# Mutating a minibinder against a Sphingomonadaceae zinc-ribbon domain-containing protein

Target sequence: MSWSVRFKDLSDFGRYDANLMAFCWCGHKGVLDAHKVGRWFYCFRWNTTFEMLGMHLRCSRCGNHPKRWGPTPFPPDRPEWMASEQNWARLVRRLRG

Starting binder sequence: NELRRARELYEENSPEFQRFMDEFMDGIESGESPEAIAERLARAIRDNPGLSPDERIFLEVLHSFVMRIINN

Predicted complex (target, then binder):
Amino acid sequence: MSWSVRFKDLSDFGRYDANLMAFCWCGHKGVLDAHKVGRWFYCFRWNTTFEMLGMHLRCSRCGNHPKRWGPTPFPPDRPEWMASEQNWARLVRRLRG
Amino acid sequence: NELRRARELYEENSPEFQRFMDEFMDGIESGESPEAIAERLARAIRDNPGLSPDERIFLEVLHSFVMRIINN
Repeated sequence: MSWSVRFKDLSDFGRYDANLMAFCWCGHKGVLDAHKVGRWFYCFRWNTTFEMLGMHLRCSRCGNHPKRWGPTPFPPDRPEWMASEQNWARLVRRLRG
Repeated sequence: NELRRARELYEENSPEFQRFMDEFMDGIESGESPEAIAERLARAIRDNPGLSPDERIFLEVLHSFVMRIINN
């Protein structure tokens, strides 16, 4: 059974306690909390299919979309951006407005 | 605790851990089954007596993750 059957959509990451690892063309890499990324995509009605996840991610170093991404057991990098409803709501408001 | 250690090893940007992760991601992207990836990781752990303790931990963390996917 291929990985595409196991990881069709961002919502599948939680089933396996997986987070989202992303790799930039510039060499920067990061691990995103898949649950919080899912809330982010839902808020903006973005496509959550696995193949489309990179279209809405940006590297914090160079601003490019990631070169590759996939599931990882690793804990996420930056909890404070998504650690509280206050921080999340502030960011959502900025992006919508 | 091994998960935290594996993450730290990957973040140190050592060529060996970058290669391990690249091979893992290549397998996923090429459509290799979880079972095939797990077997390849198991062989890497078993058949490389020169692995450092840290390298072994890293590969075992990846192997355990793949086994979780297989078993669920």

The target was a zinc-ribbon domain-containing protein from Sphingomonadaceae, possibly a single domain of it. The site comprised an N-terminal patch around W3, R6, F7 and Y16, a strand surface including M21, F23 and R68 to T72, and a loop running from P73 to D77. The binder had 72 residues in four helices.

All structures and outcomes described here were computed, and none was measured. Each trial made one mutation in the best design so far, called the incumbent, and was compared with it.

## 1. E23R

Binder E23, in helix 2, had no persistent contact with the target. E23R was predicted to have no appreciable effect on binding. The arginine also made no lasting contact, which probably explains why the charge reversal was tolerated. The starting design remained the incumbent.

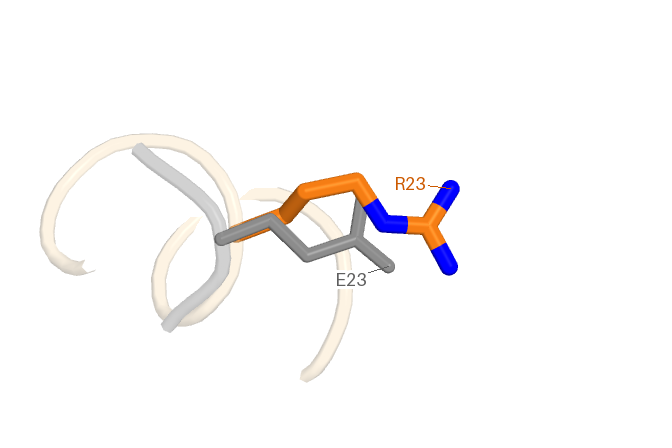
E23R, with no target residue near enough to draw; close-ups show the old side chain in gray, the new one in orange and target residues in blue. Each close-up shows one of several predicted models, with close polar atoms joined by dashes; the discussion ignores those that don't recur across predictions.

## 2. M25F

Binder M25, in helix 2, lay against target F23 and R68. Predicted engagement of the target intensified with M25F, which became the incumbent.

The phenylalanine kept those partners and added target M21, W69 and G70. Elsewhere, binder E35 gained a salt bridge to target R6, and binder M21 lost contact with target F23. A broad, rigid ring probably covered the strand surface more fully than the flexible methionine had.

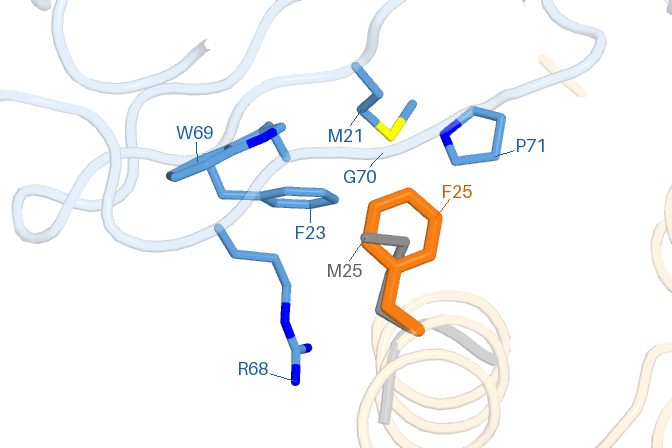
M25F with target M21, F23, R68, W69, G70 and P71.

## 3. P34V

Binder P34, in helix 3, rested against target S2 and W3. The P34V variant was probably indistinguishable from the incumbent in predicted binding and was not kept.

Valine retained W3 and, having the amide hydrogen that proline lacks, could form a backbone hydrogen bond with target M1. Binder E35 also engaged M1. These gains may have been offset by the loss of the S2 contact, the E35 salt bridge and the backbone hydrogen bond from binder E32 to W3.

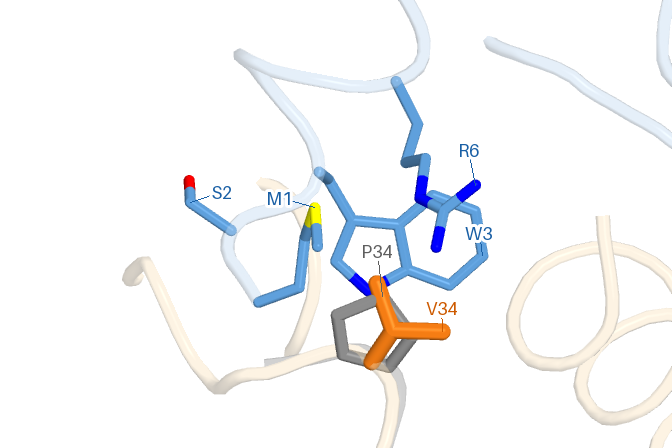
P34V with target M1, S2, W3 and R6.

## 4. I69K

Binder I69, in helix 4, sat among target W3, R6, F7 and Y16, and its backbone hydrogen-bonded to R6. For predicted binding, I69K was very harmful, and it was rejected. The variant could not be placed reliably on the target. A positive charge was presumably costly in an aromatic pocket that also bordered an arginine.

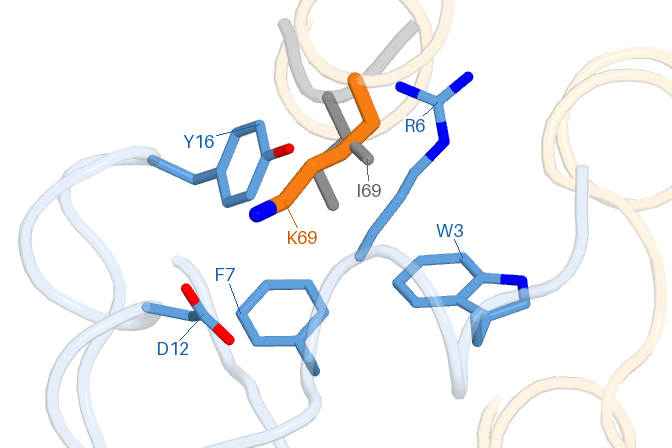
I69K laid onto the earlier design's pose, with target W3, R6, F7, D12 and Y16.

## 5. Q18V

Binder Q18, in helix 2, only grazed target K29. In the prediction, Q18V was a probable wash, and the incumbent stood.

Valine made no persistent target contact. Binder V61 and L62 gained contact with target P73, while binder R7 lost its hydrogen bond to target P75 and binder E35 its salt bridge. Position 18 appeared too peripheral to matter much.

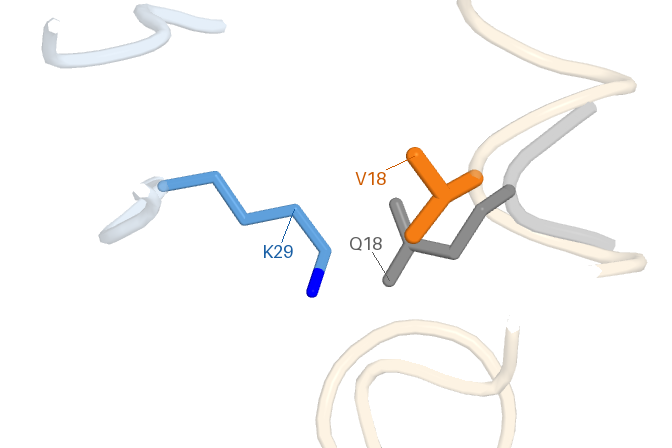
Q18V with target K29.

## 6. F65W

Binder F65, in helix 4, was seated against target A18, P71, T72 and P73. F65W weakened predicted binding and was discarded.

Tryptophan gave up A18 but reached target W3 and hydrogen-bonded to the backbone of target Y16. Binder R68 also gained a salt bridge to target D17. However, binder F25 lost target W69 and the E35 salt bridge disappeared, so the larger ring may have disturbed the fit elsewhere.

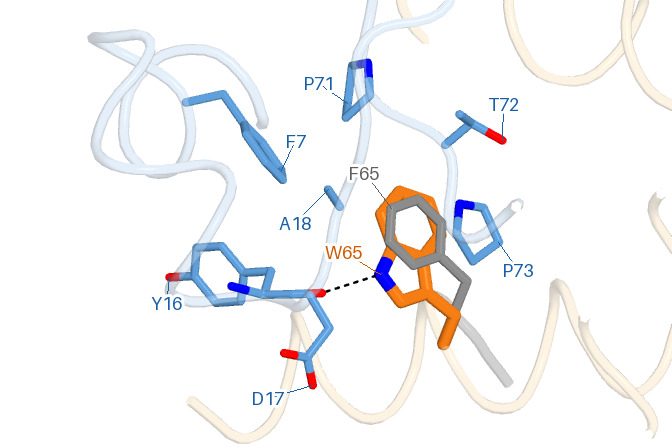
F65W with target F7, Y16, D17, A18, P71, T72 and P73.

## 7. I69M

This trial replaced binder I69, which contacted target W3, R6, F7 and Y16, with methionine. Modelled engagement waned, and isoleucine was retained.

Methionine kept the aromatic partners and the backbone hydrogen bond but no longer packed against R6. Binder P34 lost target S2, while binder Y10 gained target F23. Hydrophobicity alone seemed insufficient here, and the compact, branched isoleucine probably fitted better.

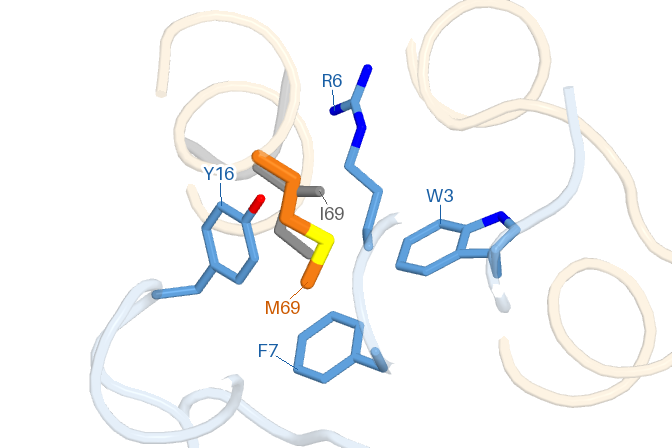
I69M with target W3, R6, F7 and Y16.

## 8. R7K

Binder R7, in helix 1, lay along target F74, P75 and D77, hydrogen-bonded to the backbone of P75 and P76, and formed a salt bridge with D77. R7K was predicted to bind more tightly and joined M25F in the incumbent.

Lysine preserved the hydrogen bonds and salt bridge, although it no longer packed against D77. Neighbouring binder A6 gained contact with target F74. The slimmer cation may have let helix 1 settle closer to the loop, but the contacts changed too little to establish this.

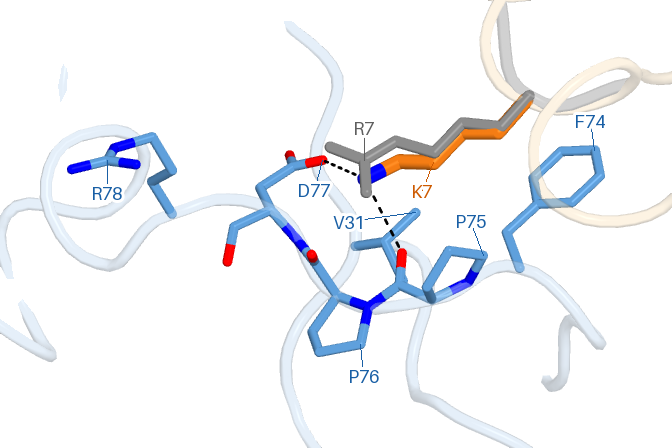
R7K with target V31, F74, P75, P76, D77 and R78.

## 9. I69D

Aspartate was substituted for binder I69 in the pocket formed by target W3, R6, F7 and Y16. The change was computed to be severely harmful to binding and was dropped. No dependable binding mode emerged. Although R6 offered a possible counter-charge, burying a carboxylate among aromatic rings probably cost too much. With I69K, this suggested that neither charge suited the pocket.

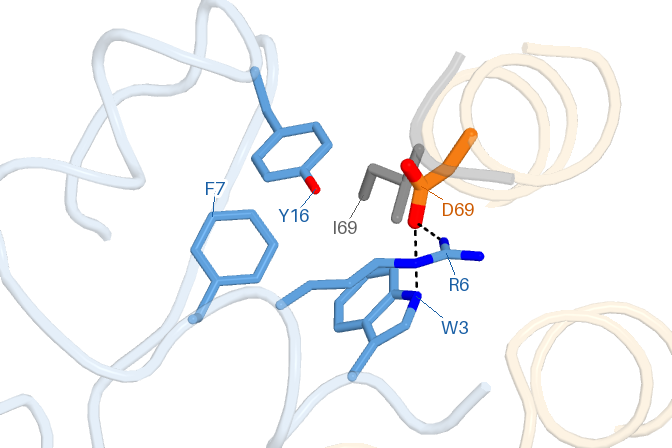
I69D with target W3, R6, F7 and Y16.

## 10. F25V

Binder F25 spanned target M21, F23, R68, W69 and G70. F25V produced a large predicted impairment, so phenylalanine stayed.

Valine reached only F23 and R68, as the original methionine had. Taken together, the variants at this position suggested that the strand surface rewarded broad coverage. Valine's low helix propensity may have added to the penalty.

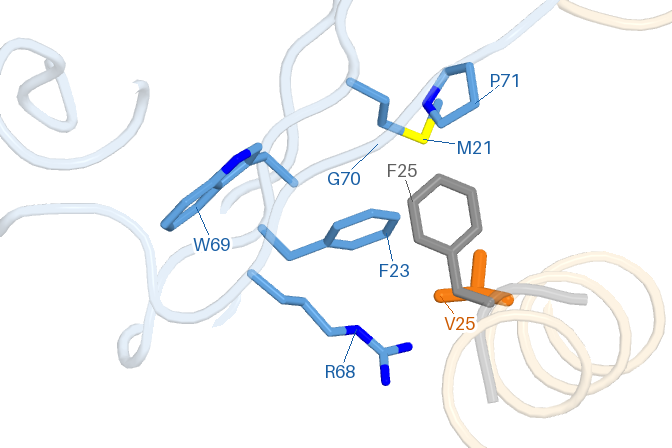
F25V with target M21, F23, R68, W69, G70 and P71.

## 11. A6G

Binder A6, in helix 1, contacted target F74. A6G was predicted to weaken binding and was not adopted.

Glycine hardly reached F74, and binder E29 stopped packing against target R68. Removing the methyl group probably cost a small hydrophobic contact and made the helix more flexible.

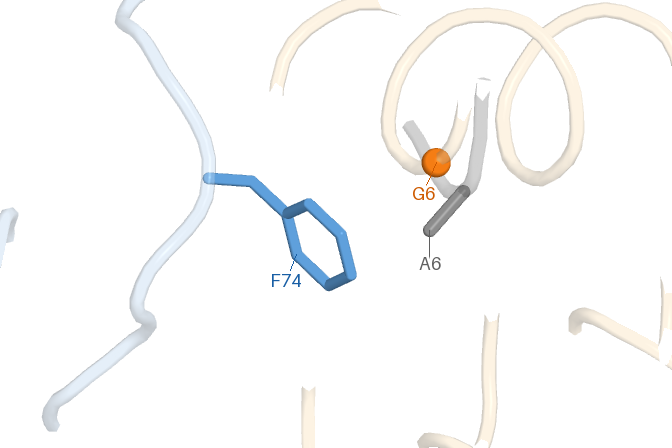
A6G with target F74.

## 12. P34I

Binder P34, still against target S2 and W3, was changed to isoleucine. Predicted engagement intensified, and P34I was carried forward with M25F and R7K.

As with valine, a backbone hydrogen bond formed to target M1, binder E35 engaged M1, and binder E32 lost its bond to W3. Unlike valine, isoleucine packed against target M1, S2 and R6 as well as W3. Because the new backbone bond had not sufficed in P34V, the longer side chain was the likelier source of the gain.

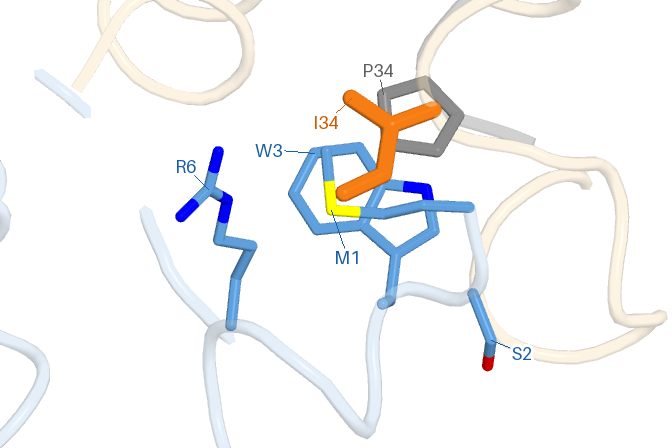
P34I with target M1, S2, W3 and R6.

## 13. D26S

Binder D26, in helix 2, formed a salt bridge with target R68. Predicted binding of the D26S variant was about level with the incumbent, which was left unchanged.

Serine hydrogen-bonded to R68 instead, and binder K7 lost contact with target V31. Binder D22 and E29 also paired with that arginine, which may have made the charge at position 26 dispensable.

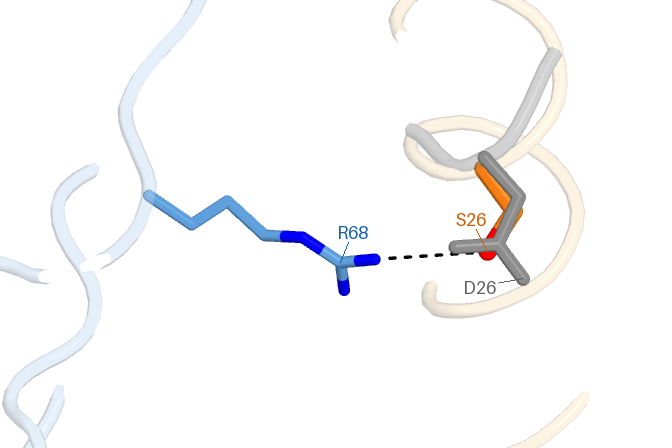
D26S with target R68.

## 14. K7W

Binder K7 touched target V31, F74 and P75, hydrogen-bonded to the backbone of P75 and P76, and formed a salt bridge with D77. K7W was harmful to modelled binding and was set aside.

Tryptophan held no persistent target contact. Binder A6 and Y10 lost target F74 and binder D22 lost its salt bridge to target R68, while binder V61 and L62 gained contacts with the loop. Replacing the cation with a bulky ring probably removed a polar anchor and shifted the binder.

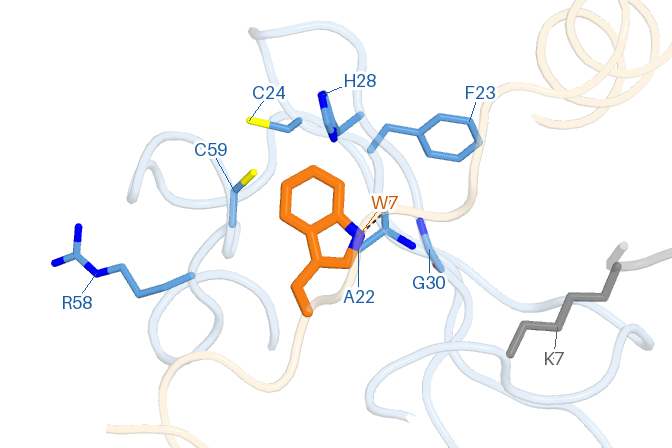
K7W with the old binder laid onto the new pose, showing target A22, F23, C24, H28, G30, R58 and C59.

## 15. I69Y

Tyrosine took the place of binder I69, between target W3, R6, F7 and Y16. The prediction was a major impairment, and the incumbent was kept.

Tyrosine contacted only F7 and Y16, and the backbone hydrogen bond to R6 was gone. Binder F24 also lost target W3, and binder I34 lost target M1. The ring was probably too large for the pocket and displaced the target's N-terminal segment.

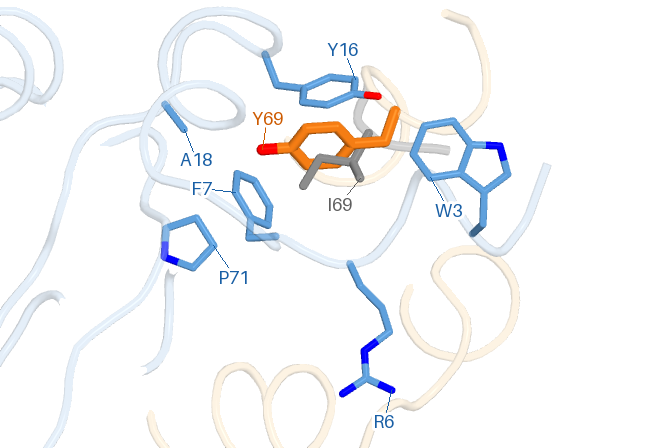
I69Y with target W3, R6, F7, Y16, A18 and P71.

## 16. F58Y

Binder F58, in helix 4, lay against target F74. F58Y weakened binding in the model and was rejected. Tyrosine kept the same partner, so the contacts did not explain the result. The added hydroxyl may have been poorly accommodated in nonpolar surroundings.

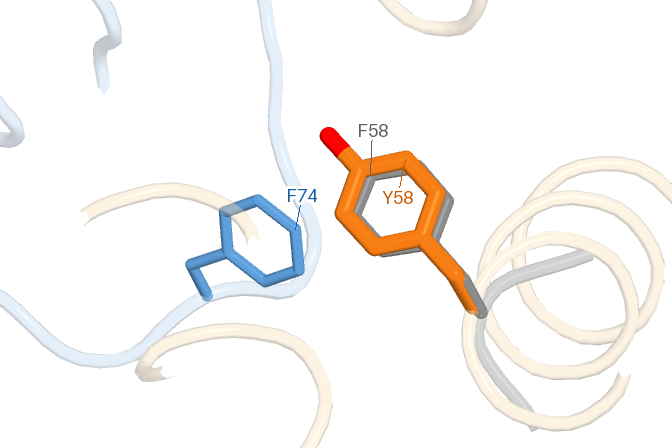
F58Y with target F74.

## 17. F65T

Binder F65, which covered target A18, P71, T72 and P73, was replaced by threonine. Computed engagement fell sharply, and the mutation was not retained. The position of the variant on the target was left uncertain. A short, polar side chain probably could not replace the packing of a ring against the prolines.

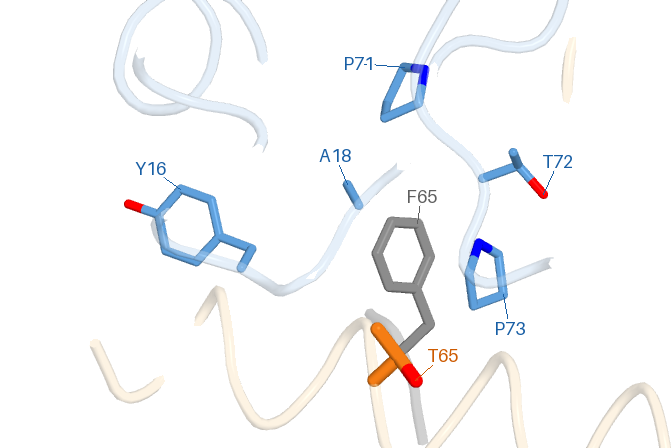
F65T laid onto the earlier design's pose, with target Y16, A18, P71, T72 and P73.

## 18. F65H

Histidine was placed at binder position 65, where phenylalanine met target A18 and P71 to P73. F65H was predicted to bind far more loosely than the incumbent and was discarded. It likewise yielded no trustworthy complex. A smaller, polar ring appeared inadequate, and the variants at this position together suggested a need for both the size and the hydrophobicity of phenylalanine.

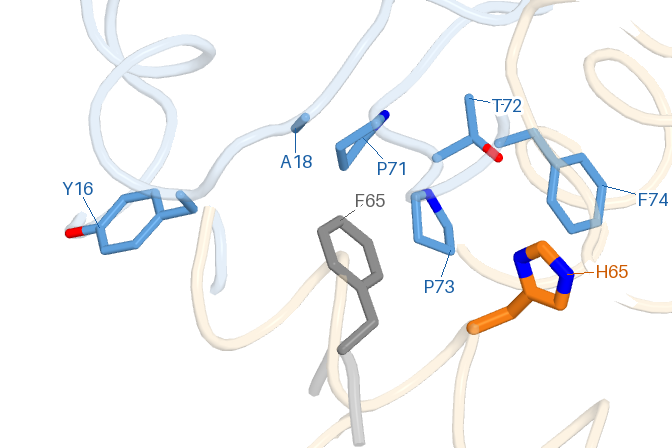
F65H laid onto the earlier design's pose, with target Y16, A18, P71, T72, P73 and F74.

## 19. L62Q

Binder L62, in helix 4, made only marginal contact with target P73. For predicted binding, L62Q was inconsequential, and leucine was kept. Glutamine had no lasting target contact, consistent with a position that contributed little to the interface.

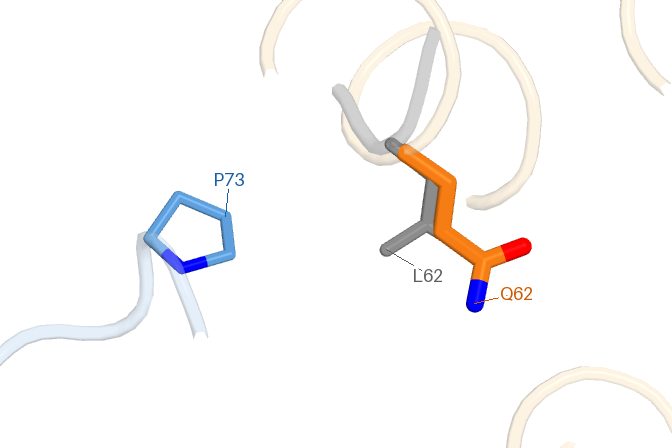
L62Q with target P73.

## Final design and target preferences

The best design carried R7K, M25F and P34I. It was predicted to bind far better than the starting design, and its interface was modelled with confidence.

Final binder sequence: NELRRAKELYEENSPEFQRFMDEFFDGIESGESIEAIAERLARAIRDNPGLSPDERIFLEVLHSFVMRIINN

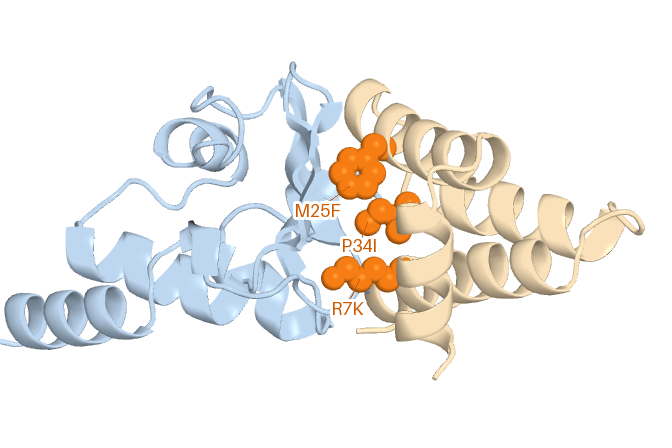
The final complex, with the target in pale blue, the binder in pale orange and side chains that differ from the start as orange spheres.

The predictions favored closely fitted hydrophobic side chains at the main anchors of the binder. These were phenylalanine at 25 across the strand surface, phenylalanine at 65 against target A18 and P71 to P73, and isoleucine at 69 in the pocket of target W3, R6, F7 and Y16. At binder position 34, isoleucine was preferred to proline or valine for covering the target's N-terminus.

At the target's loop, the predictions favored a cation at binder position 7, lysine over arginine, to pair with D77 and the nearby backbone. Binder A6 and F58 supplied nonpolar contacts to target F74. Binder positions 18, 23, 26 and 62 tolerated the substitution tested at each.

The changes predicted to be most damaging were charge or a bulky ring at 69, a small side chain at 25, and smaller polar residues at 65. Methionine at 69, tryptophan at 7 or 65, glycine at 6 and tyrosine at 58 were also disfavored.